# Sequence changes in a minibinder against a response regulator receiver protein

The target is a response regulator receiver protein from Methanomicrobiaceae.

Target sequence: MSGDVERSADDPVKILIVEDDAIIAMDMEQVLNGKGYKVVGRVDRGEKALDAVEEKKPDIVLMDINIKGSLNGIDVAKMLLNDIHIKVIYVTAYSDVNMKEKAFETEPVGYLIKPVRETELIDMIRQATGGDS

Starting binder sequence: MDERFERNFQYYLQRALEDPGFIYRMLRFVLRQFEEAYLRGDYELLEEYFRKYSREFVEFFEELRRRLQ

This is the structural model for those sequences.
């Protein structure tokens, strides 16, 4: 049964996907909805990510670093730091140490390197929501 | 031309192996791009899309078949 999500269906974890590859974003949404999460939006650029966070109030932002617009994913995450209820998980192709160090200055709860297995994504989200207690 | 398809080829292969429904979602996205080019009357772009995606799809499905065997 659905042991993958520890909250009820009437209060699912809300997830915003920030990803400029429409195929990847649609696939992530399908996976997450199938596991009992609620994808509240998909955006492909930093400015729209900020708008969506304000409008949709997600619990988790799945954040690619290389996105369209003037703000990359790390820039967006820096602007979200003052909202202690929003958790950022990076999902990105960047694996080099310098980029990871810059990303970790934004205190993300996870950093996943593409390609990401479905189980890795779900496990990271479970860790981020800390569903014990 | 959407360079992110070429960049994400290995991601697409991994997802297709994990969930065959991913193949449908990928094809649907590409077909929408063809439709949009056709509706705009951009027939040169439509022809370019056919050439590029045909080659990429042959490669993709050959690699997918090889990994499923």
């Amino acid at each position: 049964m659905s042991g993958d999500v520890e909250r009820s269906a009437d209060d699912p974890v809300k997830i915003l996907i920030v990803e400029d590859d429409a195929i990847i974003a649609m696939d992530m949404e399908q996976v997450l909805n199938g596991k009992g999460y609620k994808v509240v939006g998909r955006v492909d650029r930093g400015e729209k990510a900020l708008d969506a966070v304000e409008e949709k109030k997600p619990d988790i932002v799945l954040m690619d670093i290389n996105i369209k617009g003037s703000l990359n994913g790390i820039d967006v995450a820096k602007m979200l730091l003052n909202d202690i209820h929003i958790k950022v998980i990076y999902v990105t192709a960047y694996s080099d140490v310098n980029m990871k160090e810059k990303a970790f200055e934004t205190e993300p709860v996870g950093y996943l390197i593409k390609p990401v297995r479905e189980t890795e994504l779900i496990d990271m989200i479970r860790q981020a929501t800390g569903g014990d207690s | 031309m959407d360079e992110r398809f070429e960049r994400n080829f290995q991601y697409y292969l991994q997802r297709a192996l994990e969930d065959p429904g991913f193949i449908y979602r990928m094809l649907r996205f590409v077909l929408r791009q063809f439709e949009e080019a056709y509706l705009r009357g951009d027939y040169e772009l439509l022809e370019e899309y056919f050439r590029k995606y045909s080659r990429e799809f042959v490669e993709f499905f050959e690699e997918l078949r090889r990994r499923l065997q």

All structures and outcomes here were computed, and none has been tested at the bench.

## 1. E18P

E18, in the binder's first helix, lay against the target's R117 and near the like charge of its E118. Compared with the starting design, the E18P mutant was predicted to bind more weakly and was set aside.

It could not be placed on the target with confidence. Proline lacks the backbone NH that a helix needs for hydrogen bonding, so a distorted helix probably outweighed any relief from charge repulsion.

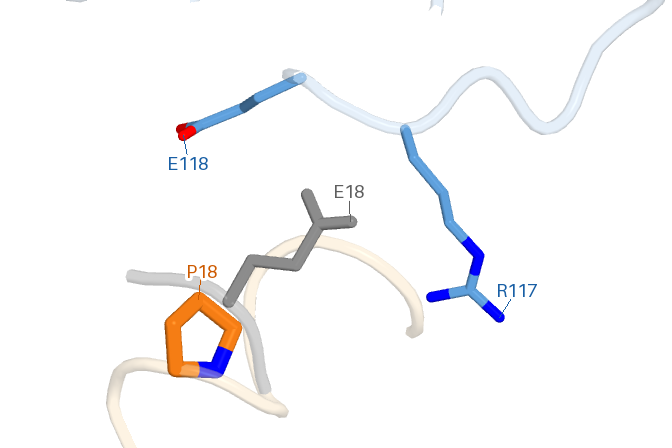
E18P near the target's R117 and E118, with the old side chain gray, the new one orange and target residues blue. Dashes in these pictures mark polar contacts in a single prediction; the description keeps to bonds found in a majority of the models.

## 2. F29V

The binder's F29, in helix 2, rested on the target's A22, I23 and M26. The predicted result of F29V was a gain in binding, making this the best design so far.

Valine reached the same residues, which suggests that this nonpolar patch had no need for a bulky ring. A smaller side chain may have let the binder settle differently: its R4 now touched the target's I23, its R7 formed a salt bridge with D20, and its E18 was no longer close to the target's E118.

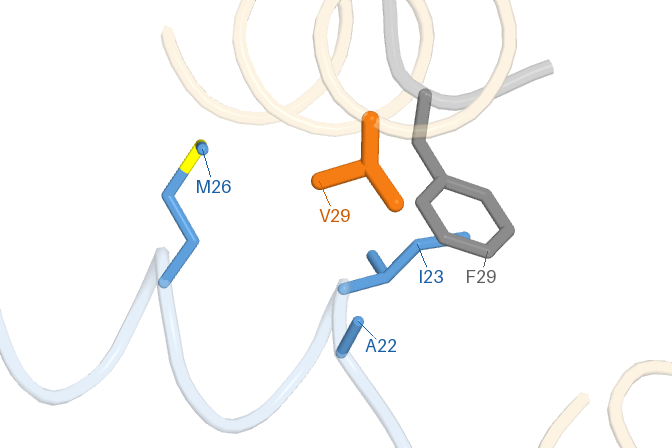
F29V with the target's A22, I23 and M26.

## 3. R25Y and V30I

In binder helix 2, R25 touched the target's M26 and Q30 and formed a salt bridge with D27, while V30 grazed the target's I23. Introducing R25Y and V30I decreased predicted affinity, and neither was kept.

No reliable binding arrangement emerged. Tyrosine cannot supply arginine's positive charge, and isoleucine may have crowded its surroundings, but the effects could not be separated.

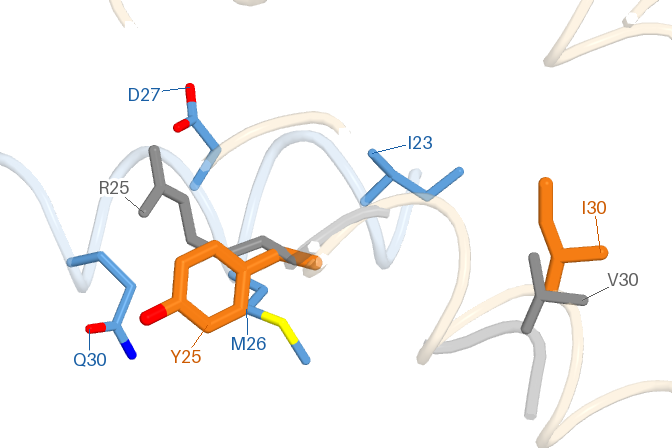
R25Y and V30I with the target's I23, M26, D27 and Q30.

## 4. Y12K

Y12, in binder helix 1, hydrogen-bonded to the target's D21 and leaned on D21, I23 and I24. Predicted affinity following Y12K turned out higher, and the swap was carried forward.

Lysine made a salt bridge with D21 while still touching both isoleucines. Its hydrocarbon stem and charged tip probably suited a site where nonpolar residues border an acid. Nearby, the binder's R4 replaced R7 as the salt-bridge partner of the target's D20 and hydrogen-bonded to the backbone of N66, while the binder's N8 lost its bond to D21.

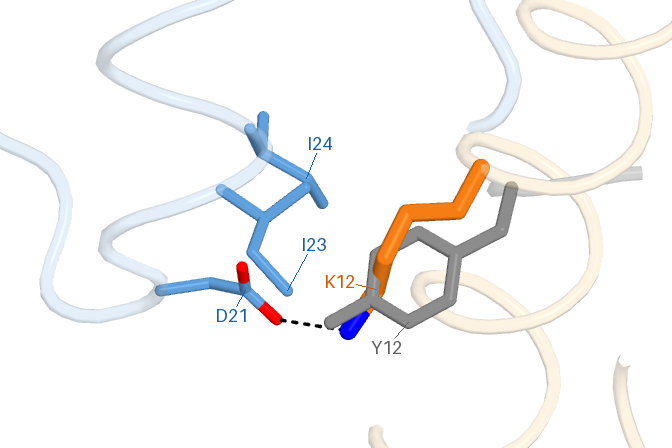
Y12K with the target's D21, I23 and I24.

## 5. R25A

At this stage, the binder's R25 lay along the target's M26 and Q30. Incorporating R25A reduced modelled affinity, so arginine stayed.

Alanine still touched M26 but no longer reached Q30, suggesting that side-chain length mattered here. The binder's Y11 gained a hydrogen bond to the target's D27 but left M28 and K114, and the binder's R4 lost its backbone bond to N66.

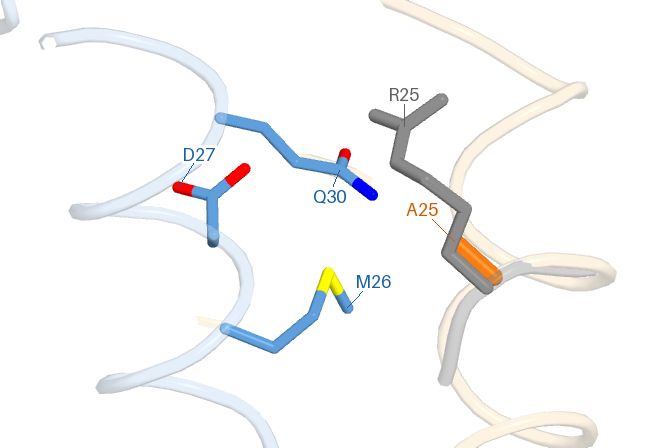
R25A with the target's M26, D27 and Q30.

## 6. R4K and E6R

Early in binder helix 1, R4 paired with the target's D20, hydrogen-bonded to the backbone of N66 and touched N66 and A93. The binder's E6 had no lasting target contact. Against the best design so far, the mutant with R4K and E6R was predicted to bind more tightly, and both swaps were kept.

Lysine preserved the D20 and N66 interactions but not the contact with A93, and R6 stayed clear of the target. The contacts did not explain the gain. A more positive binder may have suited this acidic surface, though neither swap was tested alone.

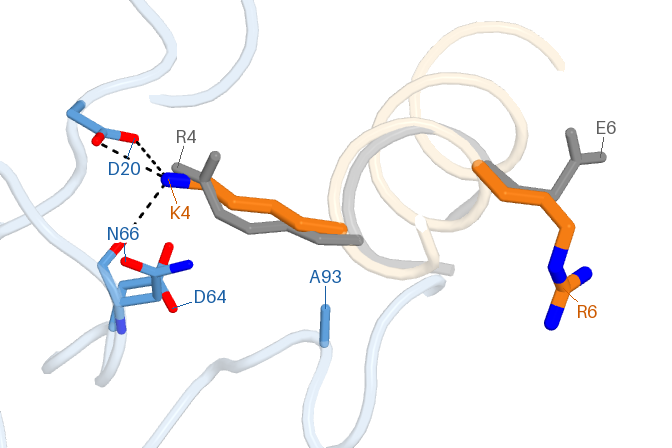
R4K and E6R with the target's D20, D64, N66 and A93.

## 7. Q33K

Q33, further along binder helix 2, only brushed the target's A22. For Q33K, the computed result was about level with the best design so far, so glutamine remained.

Lysine made fuller contact with A22 but formed no salt bridge. A little extra contact at the rim apparently added little.

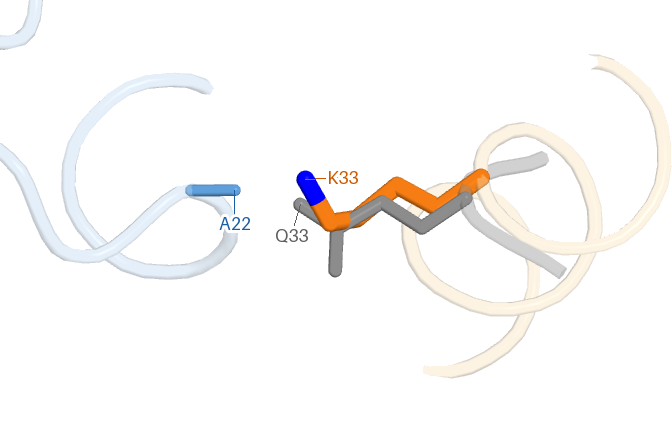
Q33K with the target's A22.

## 8. F57L

F57, in the binder's third helix, made no consistent contact with the target. Introducing F57L left predicted affinity essentially unchanged, and the swap was not adopted.

Leucine also stayed off the target. Exchanging one hydrophobic residue for another seemed to be tolerated here.

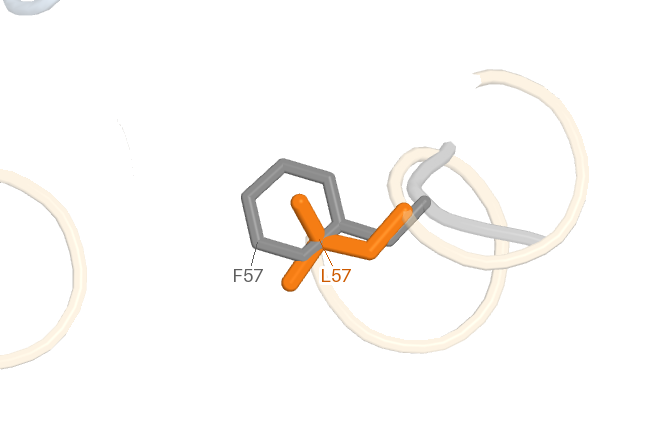
F57L, with no target residue near enough to draw.

## 9. V29P

The binder's V29 sat against the target's A22, I23 and M26. Modelled affinity after V29P came out lower, and valine was retained.

Proline touched the same residues, but the surroundings changed. The binder's R28 met the target's M26 as R25 left it, the binder's F57 reached I23, and its R7 lost I113. Proline probably bent or strained helix 2, a cost that a similar set of neighbours can conceal.

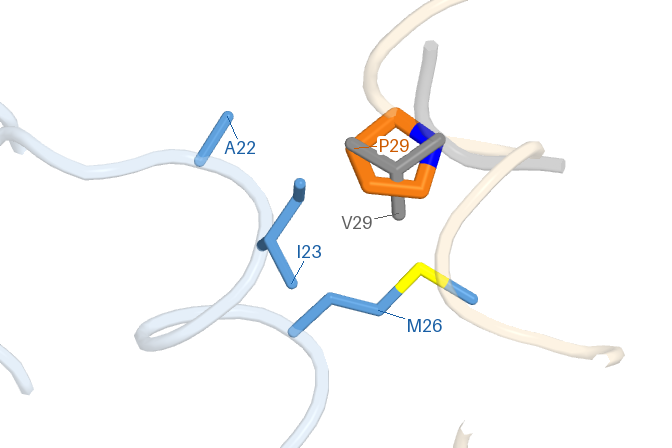
V29P with the target's A22, I23 and M26.

## 10. R15H

R15, in binder helix 1, lay against the target's D27 and formed salt bridges with D27 and E118. Incorporating R15H weakened predicted binding, and the mutant was dropped.

Histidine hydrogen-bonded to D27 and the backbone of V116, and the binder's Y11 also bonded to D27, while its K12 lost contact with I24. Histidine is shorter than arginine and mostly neutral at physiological pH, so the new bonds probably could not make up for the missing charge pairs.

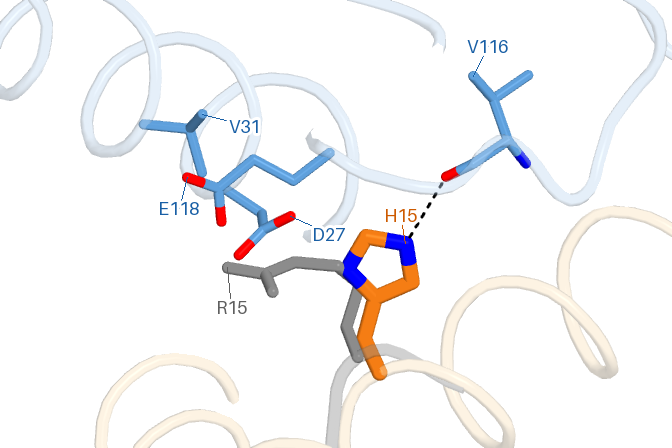
R15H with the target's D27, V31, V116 and E118.

## 11. R40A and Y49E

Neither R40 in binder helix 2 nor Y49 in helix 3 regularly touched the target. The mutant carrying R40A and Y49E was predicted to bind about as well as the best design so far, which stayed in place.

Both new residues remained outside the interface. The swaps made the binder more negative with little effect, suggesting that the position of a charge mattered more than the total.

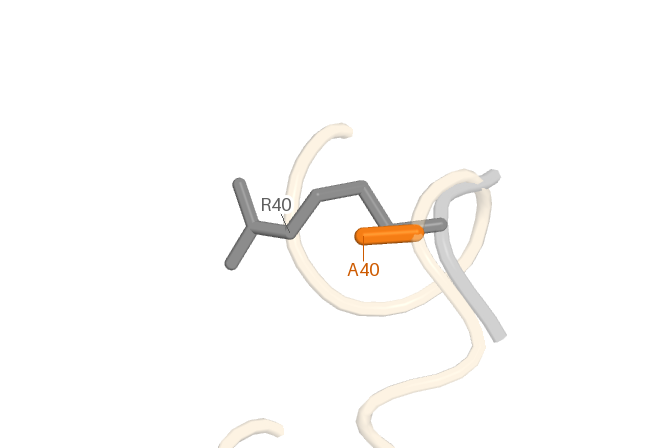
R40A, with no target residue within drawing range.

## 12. D2S, Q14N and F34L

Q14, in binder helix 1, hydrogen-bonded to the backbone of the target's V116 and touched R117. The binder's D2, in the opening loop, and F34, in helix 2, had no persistent target contacts. Together, D2S, Q14N and F34L gave a predicted gain in binding, and all were carried forward.

The shorter N14 merely skimmed the target's P115, while S2 and L34 stayed away. The binder's Y11 moved from the target's M28 and K114 to a hydrogen bond with D27, its K4 touched A93, and its E18 lost a salt bridge with R117. The Y11 bond had also appeared in unsuccessful mutants, so it was no clear explanation, and no single swap could be credited.

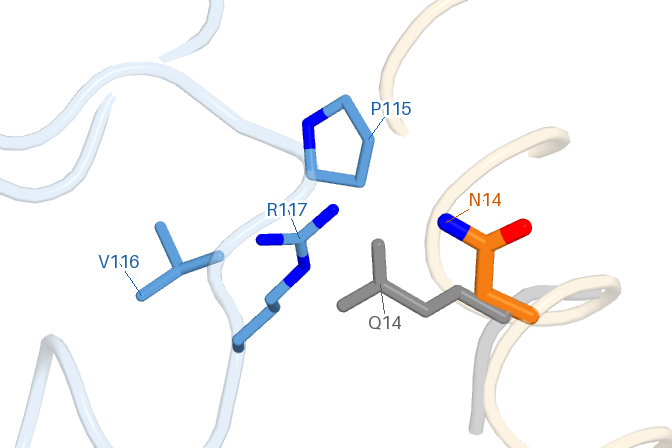
Q14N with the target's P115, V116 and R117.

## 13. F9L

F9 belonged to binder helix 1 but did not steadily touch the target. Introducing F9L increased predicted affinity, giving a new best design so far.

Leucine made no lasting target contact either, and the binder's K4 lost its touch on A93. An effect on the binder's own packing was possible, but the interface contacts did not account for the improvement.

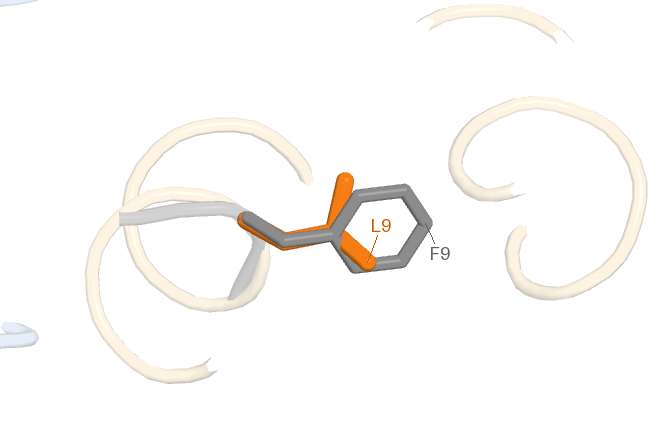
F9L, with no target residue close enough to show.

## 14. R25A

In the updated binder, R25 rested on the target's M26 and Q30 and also hydrogen-bonded to Q30. Predicted affinity following R25A in this background was far lower, and the swap was rejected.

The binder shifted on the target, leaving A25 against the target's L71. The binder's R7 lost both its backbone bond to A93 and its contact with I113. As in mutant 5, shortening this side chain disturbed distant contacts, so R25 probably helped hold the whole binder in position.

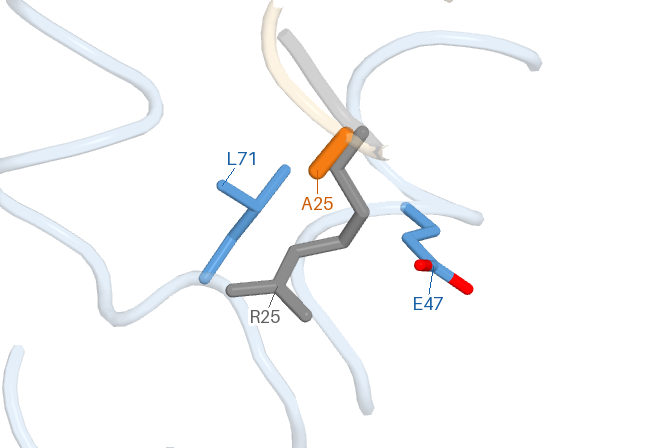
R25A with the target's E47 and L71, shown with the old binder laid onto the new pose.

## 15. R7Y, R15M and E18A

In binder helix 1, R7 hydrogen-bonded to the backbones of the target's A93 and K114 and touched those residues and I113. R15 formed a salt bridge with the target's D27, while E18 no longer had a steady partner. Incorporating R7Y, R15M and E18A sharply reduced computed affinity, and none was kept.

Y7 touched only A93, M15 scarcely reached D27, and A18 stayed off the target. The binder's Q10, Y11 and R25 also lost contact with the target's P115, D27 and M26, respectively. Losing the arginines' polar interactions was the likeliest cause, consistent with R15H, although individual shares were unknown.

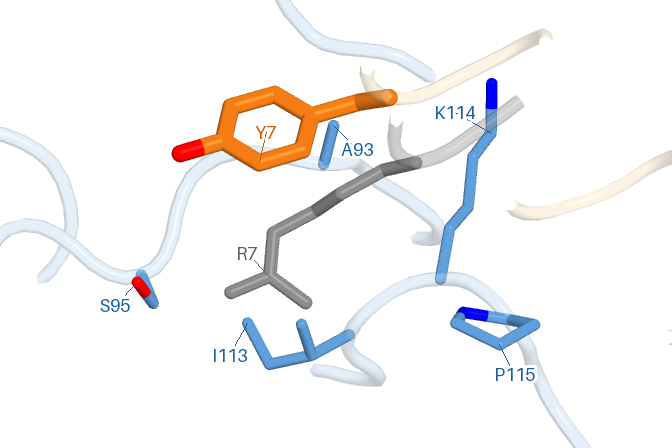
R7Y with the target's A93, S95, I113, K114 and P115.

## 16. K4R and M26V

The binder's K4 paired with the target's D20 and hydrogen-bonded to the backbone of N66. The binder's M26, in helix 2, lay on the target's I23. Compared with the best design so far, the mutant with K4R and M26V was predicted to bind much more weakly and was discarded.

R4 kept the salt bridge and reached A93 but lacked the backbone bond. V26 touched the target's I23 and M26, and the binder's K12, V29 and V30 gained contacts too, yet its R7 left I113 and its Y11 left D27. Branched valine, less favorable in helices than methionine, may have altered the fit. Arginine had made the N66 bond in earlier designs, so K4R could not simply be blamed.

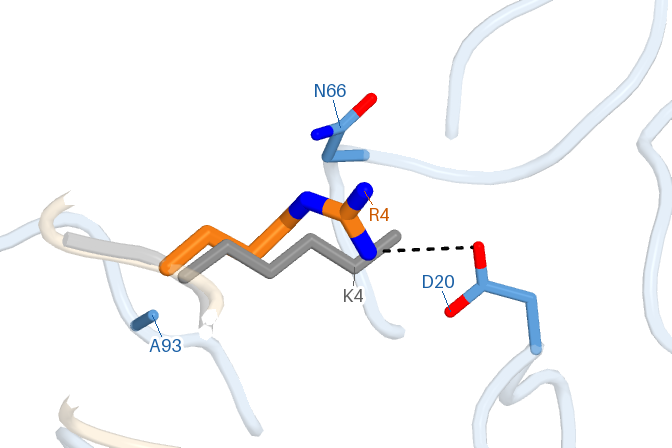
K4R with the target's D20, N66 and A93.

## The final design

Mutant 13 was the best overall, carrying D2S, R4K, E6R, F9L, Y12K, Q14N, F29V and F34L. It was predicted to bind far better than the starting design, with a confidently modelled interface.

Final binder sequence: MSEKFRRNLQYKLNRALEDPGFIYRMLRVVLRQLEEAYLRGDYELLEEYFRKYSREFVEFFEELRRRLQ

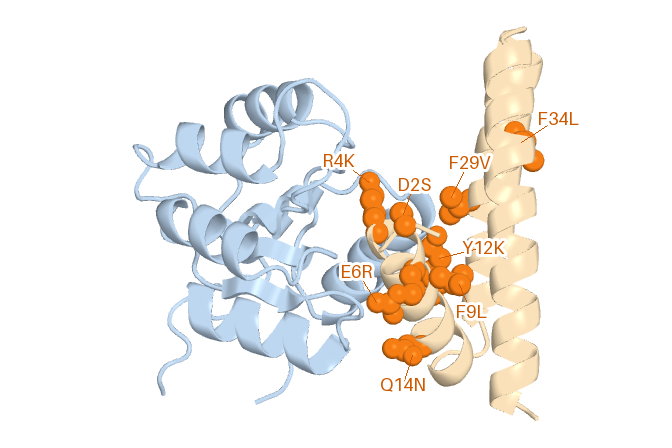
The final complex, with the target pale blue, the binder pale orange and the side chains that differ from the start as orange spheres.

## What this target wants from a binder

The predictions favor nonpolar cover for the target's helical patch of A22, I23, I24 and M26. The binder's F22, M26, V29 and V30 gathered around I23, and its Y11 covered I24 and P115. At binder position 29, valine did better than phenylalanine or proline.

They also favor long, positive side chains around that patch. The binder's K4, K12 and R15 paired with the target's D20, D21 and D27, respectively. Its R7 bonded to the backbones of A93 and K114, and its R25 spanned the target's M26 and Q30. Support is clearest at positions 12, 15 and 25, each of which was changed alone.

The predictions argue against proline in the contacting helices, shortening R25 and removing the charge at position 15. They also caution against combining R7Y, R15M and E18A, or K4R and M26V. Extra contacts alone were a poor guide, and positions outside the interface deserve attention, since F9L improved predicted binding without steadily touching the target.